The target is ribosomal RNA large subunit methyltransferase E from Alphaproteobacteria: MSRSGRNPDKRVKTAKRRTASSTRWLERQLNDPYVKQAKAEGYRSRAAYKLIELDDKFSLIKGSKRVVDLGIAPGGWSQVVRKLAPKASVVGIDLLPTDPIEGVTILQMDFMDDAAPEALQAGLDGAPDLVISDMAANTVGHKQTDHLRTMGLVEAAAWFAIENLEKGGAFVAKVLAGGTDQDLLTLLKKNFASVKHAKPPASRKGSSEWYVIAQKFKGRD

The starting binder is a 63-residue minibinder: MSKTPVREAFVELFRALQLKSNDPAKLRELIEKVIAGEDDGSEENAWEKDLARRQLKYLDENQ

Predicted complex (target, then binder):
Amino acid sequence: MSRSGRNPDKRVKTAKRRTASSTRWLERQLNDPYVKQAKAEGYRSRAAYKLIELDDKFSLIKGSKRVVDLGIAPGGWSQVVRKLAPKASVVGIDLLPTDPIEGVTILQMDFMDDAAPEALQAGLDGAPDLVISDMAANTVGHKQTDHLRTMGLVEAAAWFAIENLEKGGAFVAKVLAGGTDQDLLTLLKKNFASVKHAKPPASRKGSSEWYVIAQKFKGRD
Amino acid sequence: MSKTPVREAFVELFRALQLKSNDPAKLRELIEKVIAGEDDGSEENAWEKDLARRQLKYLDENQ
Repeated sequence: MSRSGRNPDKRVKTAKRRTASSTRWLERQLNDPYVKQAKAEGYRSRAAYKLIELDDKFSLIKGSKRVVDLGIAPGGWSQVVRKLAPKASVVGIDLLPTDPIEGVTILQMDFMDDAAPEALQAGLDGAPDLVISDMAANTVGHKQTDHLRTMGLVEAAAWFAIENLEKGGAFVAKVLAGGTDQDLLTLLKKNFASVKHAKPPASRKGSSEWYVIAQKFKGRD
Repeated sequence: MSKTPVREAFVELFRALQLKSNDPAKLRELIEKVIAGEDDGSEENAWEKDLARRQLKYLDENQ
């Protein structure tokens, strides 16, 4: 309920006075072609187009049978998987609540929880052949914590992939500009035949986000 | 299930990271707790401590 809902104040239903900066931010959101396209096509966020564009380049999704979405909320990437690979089993996991997506098993729990591997496996019919992670870094002005977050979350997702992927599978994750740090890159190159970096056109020009694409998992001898 | 001091601190650290904590002093405290924790000799504890050591190195180099 807005602060001014029943007051004699006749201000507009938005209870907040807008600044010039706030107005410019709103105008950028309203005029972003990916935001408009996402709304028109039923995607929960423009992040869907980042995955579509990665798939266009790297052929990640259409052949996939069992997909894990680490950090699924709000669900845009899993919506893409459902559209492009409608026969795939998809399991998503996040600490945040995620509105249901038809054909996706959604777990609200910490993917680091000891119970998470069994719960993810119960939603899949076999080992995953694709692990995707768009766990967002909060960039609202603290570079150290954003870096620690990216280091920790990306490496945890990479280890999940290495422990769980079937041979030949792929791992895709968000990283920050400057690419994958040396330790993560070494880990991925040891375990995957191909490791590439990409910035999809749907990523905003000013953002530091990039993606690492590791394909053709070598297996666990 | 968090049975060791290493695992307990690690889970707390990663929950803070996933929830986008913006408290570097608290994050450092958790990182140091992982490093100092008595591990159980498992590959999982070894990885948890190694990652925390690399995070601490980043903090020290970027103060």

The site centres on a target helix running from K143 to E163, flanked by loop residues such as L95, D110 and M112. The binder meets it mainly through helices 1 and 3. Residues numbered above 63 always belong to the target.

Every structure and every effect on binding here comes from computation, not experiment. Each design adds one mutation to the parent sequence, meaning the best design so far.

## Design 1: W47I

Problem: W47, on binder helix 3, rests against target E155, A156 and W159. Should we expect W47I to boost binding?

Solution: No, expect a steep decline. The variant cannot be placed reliably on the target. Isoleucine may be too short to span the surface that tryptophan covers.

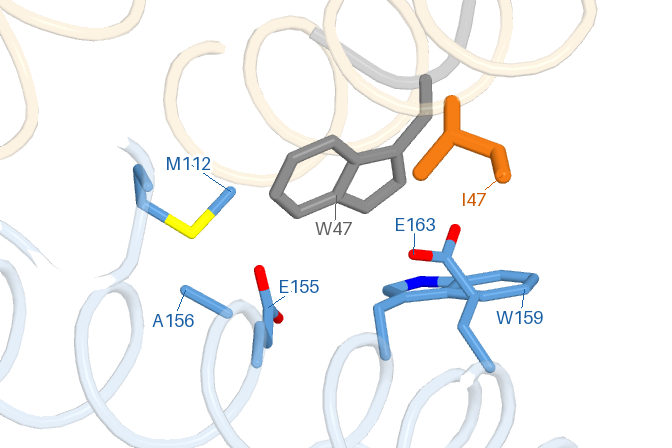
W47I near target E155, A156 and W159, with the old side chain gray, the new one orange and target residues blue. Here and below, any dashes link polar atoms that lie close in one sampled model; the discussion ignores those that don't recur across predictions.

## Design 2: Q55V

Problem: Q55, on binder helix 3, touches target L148 and M151 and hydrogen-bonds to the L148 backbone. Classify predicted binding after Q55V as increased, decreased or unchanged.

Solution: Decreased, by a wide margin. No dependable bound structure emerges. Valine is shorter and its side chain cannot hydrogen-bond, which may explain the loss.

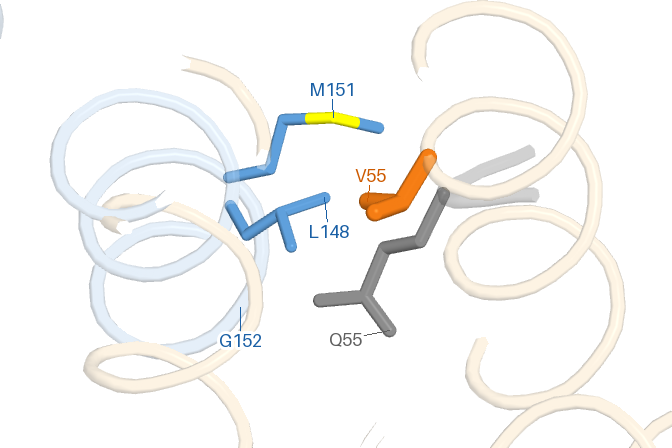
Q55V, overlaid on the parent's pose, with target L148, M151 and G152.

## Design 3: R54E

Problem: R54, on binder helix 3, forms salt bridges with target E155 and D183. Does R54E outperform the parent sequence in predicted binding?

Solution: No, it underperforms badly. Its placement is uncertain, but glutamate would probably repel the acidic residues that arginine attracts.

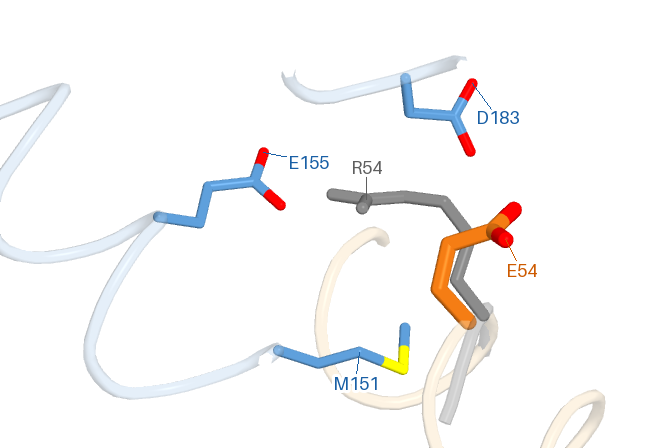
R54E, overlaid on the parent's pose, with target E155 and D183.

## Design 4: Y58Q

Problem: Y58, on binder helix 3, lies against target Q144 and H147. Is Y58Q expected to increase affinity?

Solution: No; a large decrease is expected. The modelled complex is too uncertain to reveal new contacts. Glutamine presumably cannot replace the ring's broad packing surface.

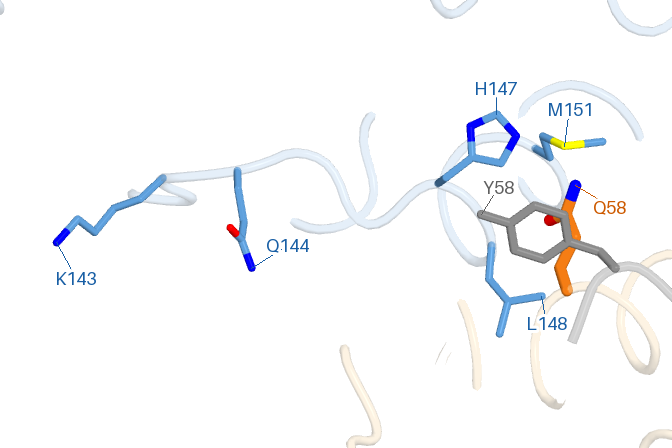
Y58Q beside target Q144, H147 and L148.

## Design 5: K20L

Problem: K20, in a binder loop, touches target N138 and R149, and its backbone hydrogen-bonds to R149. Make a call on K20L: keep, cut or indifferent?

Solution: Indifferent; predicted binding is about flat, so K20 stays. Leucine touches only R149, and the backbone hydrogen bonds from binder positions 20 and 21 disappear. These loop contacts seem to contribute little.

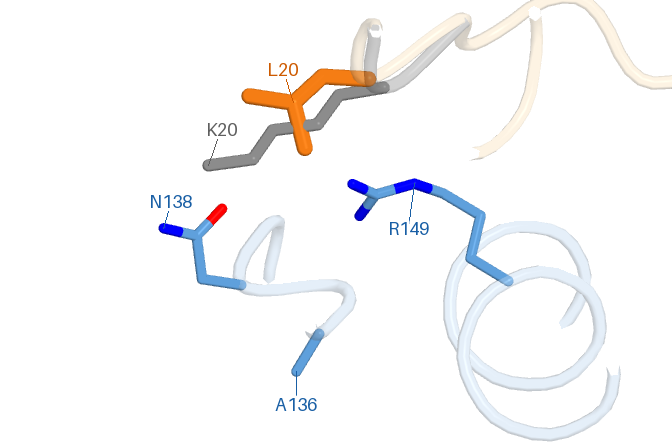
K20L beside target N138 and R149.

## Design 6: Q18S

Problem: Q18, on binder helix 1, contacts target L95 and hydrogen-bonds to D110. Should we expect Q18S to boost binding?

Solution: No, expect a decline. Serine only grazes target L95 and L153, and binder L19 also loses contact with L95. Though polar, serine is probably too short to reach D110.

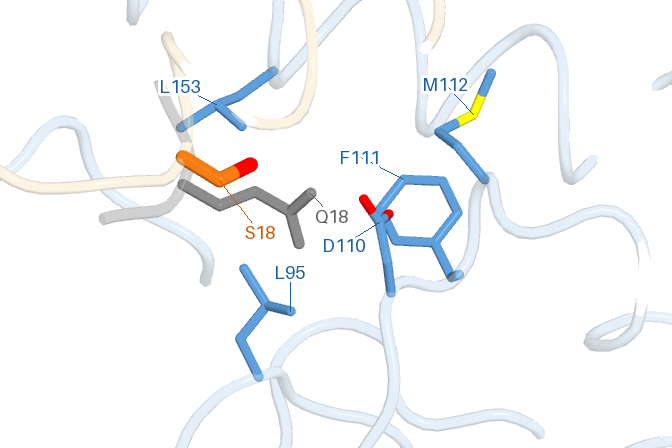
Q18S among target L95, D110 and L153.

## Design 7: W47R

Problem: Binder W47 still covers target E155, A156 and W159. Classify predicted binding after W47R as increased, decreased or unchanged.

Solution: Increased, and greatly; this design becomes the parent sequence. Arginine keeps the contact with W159 and adds a salt bridge to target E163, while binder L17 picks up target L153. Unlike isoleucine, arginine offers both a long stalk for packing and a positive tip, which likely suits an aromatic residue with an acidic neighbour.

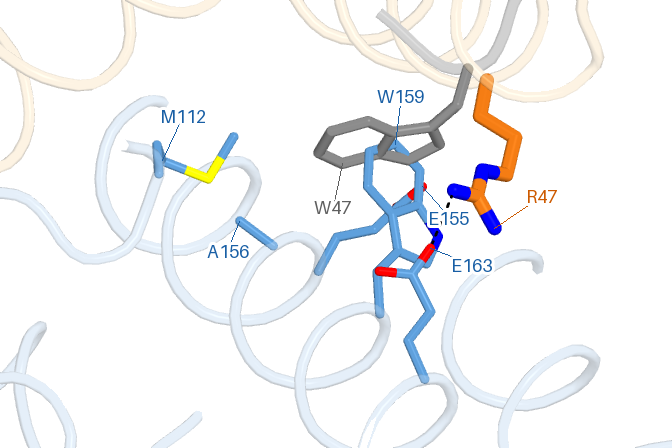
W47R near target E155, W159 and E163.

## Design 8: R47V

Problem: Binder R47 now lies along target W159 and pairs with E163. Does R47V outperform the parent sequence in predicted binding?

Solution: No, it falls far short, and no trustworthy pose is found. Valine, like isoleucine, is short, branched and uncharged, suggesting that hydrophobicity without reach is not enough here.

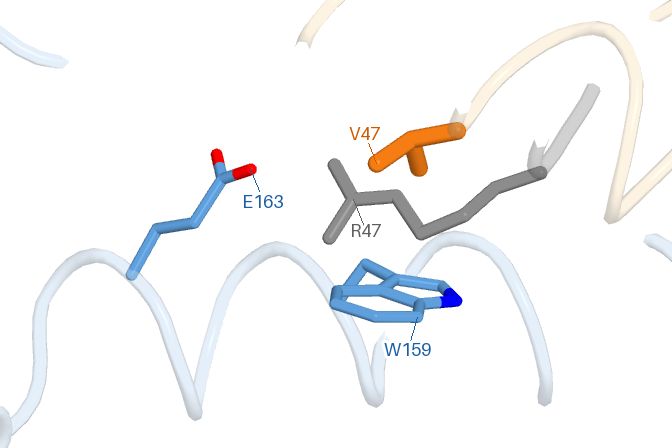
R47V beside target W159 and E163.

## Design 9: L17Y

Problem: L17, on binder helix 1, contacts target L148, R149 and L153, and its backbone hydrogen-bonds to R149. Is L17Y expected to increase affinity?

Solution: Yes, an increase is expected, and Y17 joins R47 in the parent sequence. Tyrosine touches the same residues, and its larger ring may cover them more fully. Some contacts elsewhere are lost, including those of binder L27 and I31 with target L148, so contacts alone do not explain the gain.

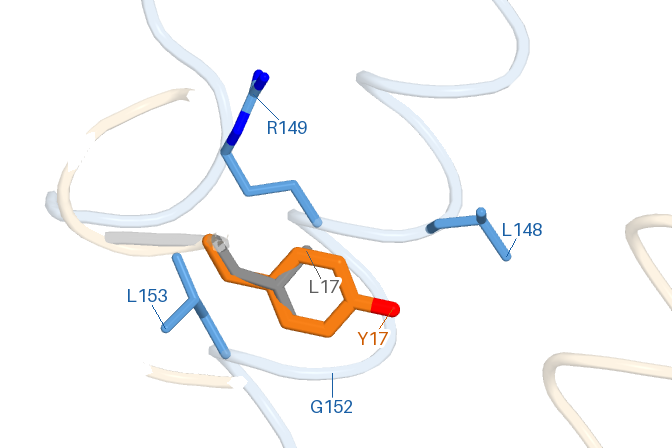
L17Y against target L148, R149 and L153.

## Design 10: L51R

Problem: L51, on binder helix 3, leans on target E155. Make a call on L51R: keep, cut or indifferent?

Solution: Cut; predicted binding worsens sharply. Arginine gains a salt bridge to E155 and touches target W159, but binder Q55 loses its hydrogen bond to L148, and Q18 loses contact with target F111. The longer, charged side chain may unsettle interactions worth more than the new bridge.

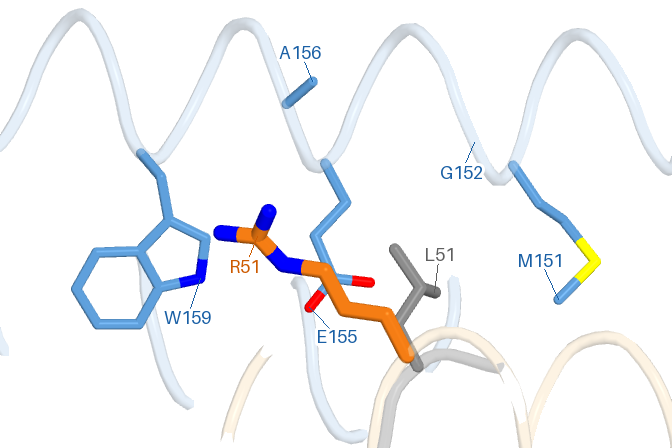
L51R near target E155 and W159.

## Design 11: L51K

Problem: Binder L51 remains in contact with target E155. Should we expect L51K to boost binding?

Solution: No, expect a large decline. There is no reliable pose to inspect. Both lysine and arginine fare poorly, so this position may need a compact, nonpolar side chain despite the nearby acid.

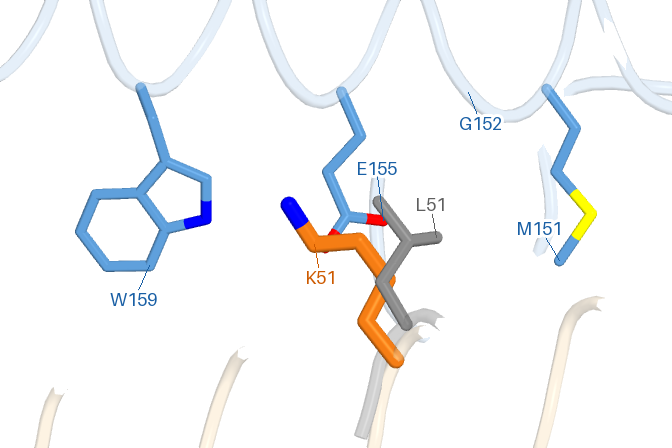
L51K, overlaid on the parent's pose, with target M151, G152 and E155.

## Design 12: K3N

Problem: K3, in the binder's opening loop, just brushes target D114. Classify predicted binding after K3N as increased, decreased or unchanged.

Solution: Essentially unchanged, so K3 stays. Asparagine makes no lasting contact with the target. This peripheral position probably has little to lose.

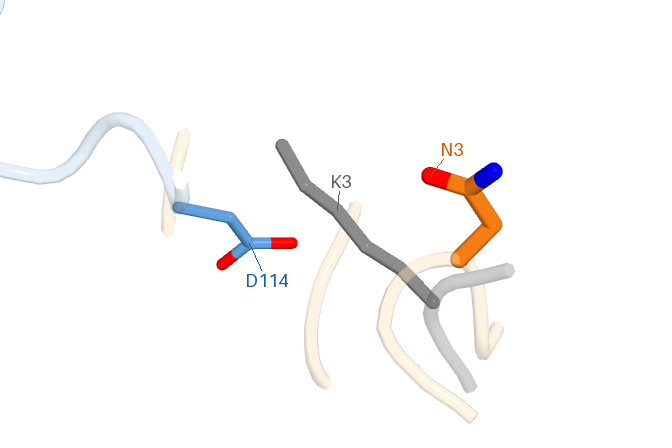
K3N near target D114.

## Design 13: Y17D

Problem: Binder Y17 sits against target L148, R149 and L153. Does Y17D outperform the parent sequence in predicted binding?

Solution: No, it underperforms by a long way. Aspartate still touches R149 but forms no salt bridge with it, and loses both leucines. A short, charged side chain appears ill suited to this largely nonpolar patch.

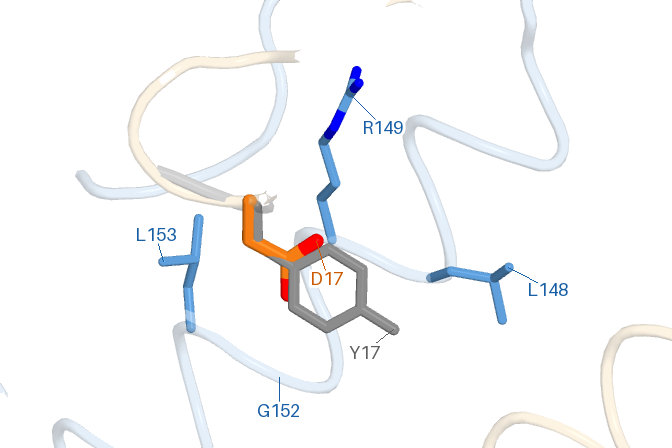
Y17D beside target L148, R149 and L153.

## Design 14: Q55L

Problem: Binder Q55 still contacts target L148 and M151 and hydrogen-bonds to the L148 backbone. Is Q55L expected to increase affinity?

Solution: No; a large decrease is expected. Leucine preserves the packing against both residues but cannot make the hydrogen bond. Together with Q55V, this points to that bond as glutamine's key contribution.

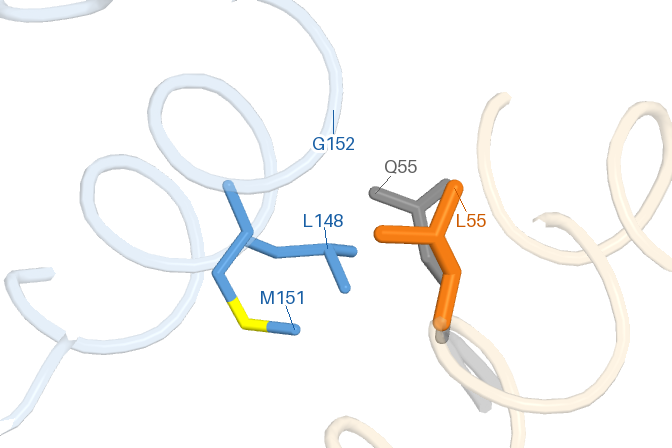
Q55L against target L148 and M151.

## Design 15: F14M

Problem: F14, on binder helix 1, nestles among target M112, G152, L153 and A156. Make a call on F14M: keep, cut or indifferent?

Solution: Keep; predicted binding improves, and M14 enters the parent sequence. Methionine retains these partners except L153, while binder V11 now reaches M112 and Y17 reaches G152. A slimmer, flexible side chain may let its neighbours settle closer to the target.

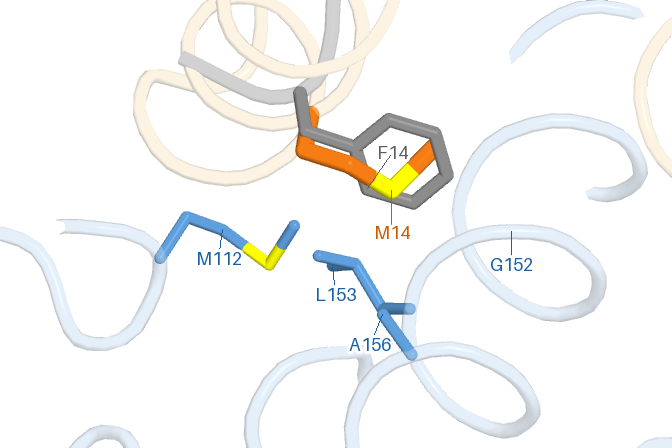
F14M among target M112, G152, L153 and A156.

## Design 16: Y58N

Problem: Binder Y58 now lies across target Q144, H147 and L148. Should we expect Y58N to boost binding?

Solution: No, expect a sharp decline. Asparagine makes only glancing contact with L148, and binder L51 and Q55 lose touch with target M151. As with Y58Q, the missing ring is the likely cause.

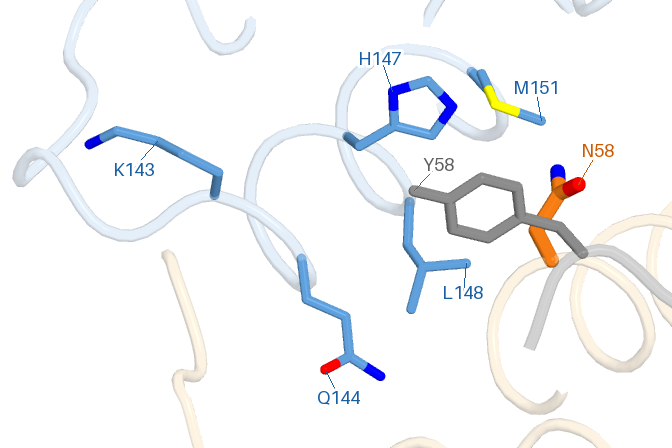
Y58N near target Q144, H147, L148 and M151.

## The best design

The best design combines W47R, L17Y and F14M, and is predicted to bind far better than the starting binder.

Its sequence is: MSKTPVREAFVELMRAYQLKSNDPAKLRELIEKVIAGEDDGSEENAREKDLARRQLKYLDENQ

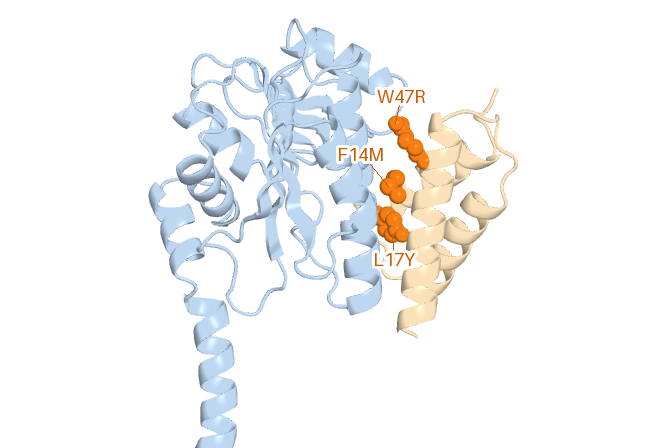
The whole final complex, with the target pale blue, the binder pale orange and the side chains changed by F14M, L17Y and W47R as orange spheres.

## What this target wants

On binder helix 1, the predictions favor close packing against target M112 and the helix face from L148 to A156. Flexible methionine is preferred to phenylalanine at position 14, and tyrosine to leucine at 17. Position 18 appears to need a polar side chain long enough to reach target D110.

On helix 3, they favor arginines at 47 and 54, the first meeting target W159 and E163, the second the acidic cluster of E155, D181 and D183. Among the residues tried, leucine does best at 51, glutamine at 55, where it bonds to the L148 backbone, and tyrosine at 58. Loop positions 3 and 20 seem more forgiving.

The predictions argue against short side chains at 18 and 47, negative charge at 17 or 54, positive charge at 51, nonpolar replacements at 55, and small amides in place of the ring at 58. They favor adding a salt bridge where the surrounding packing and hydrogen bonds survive.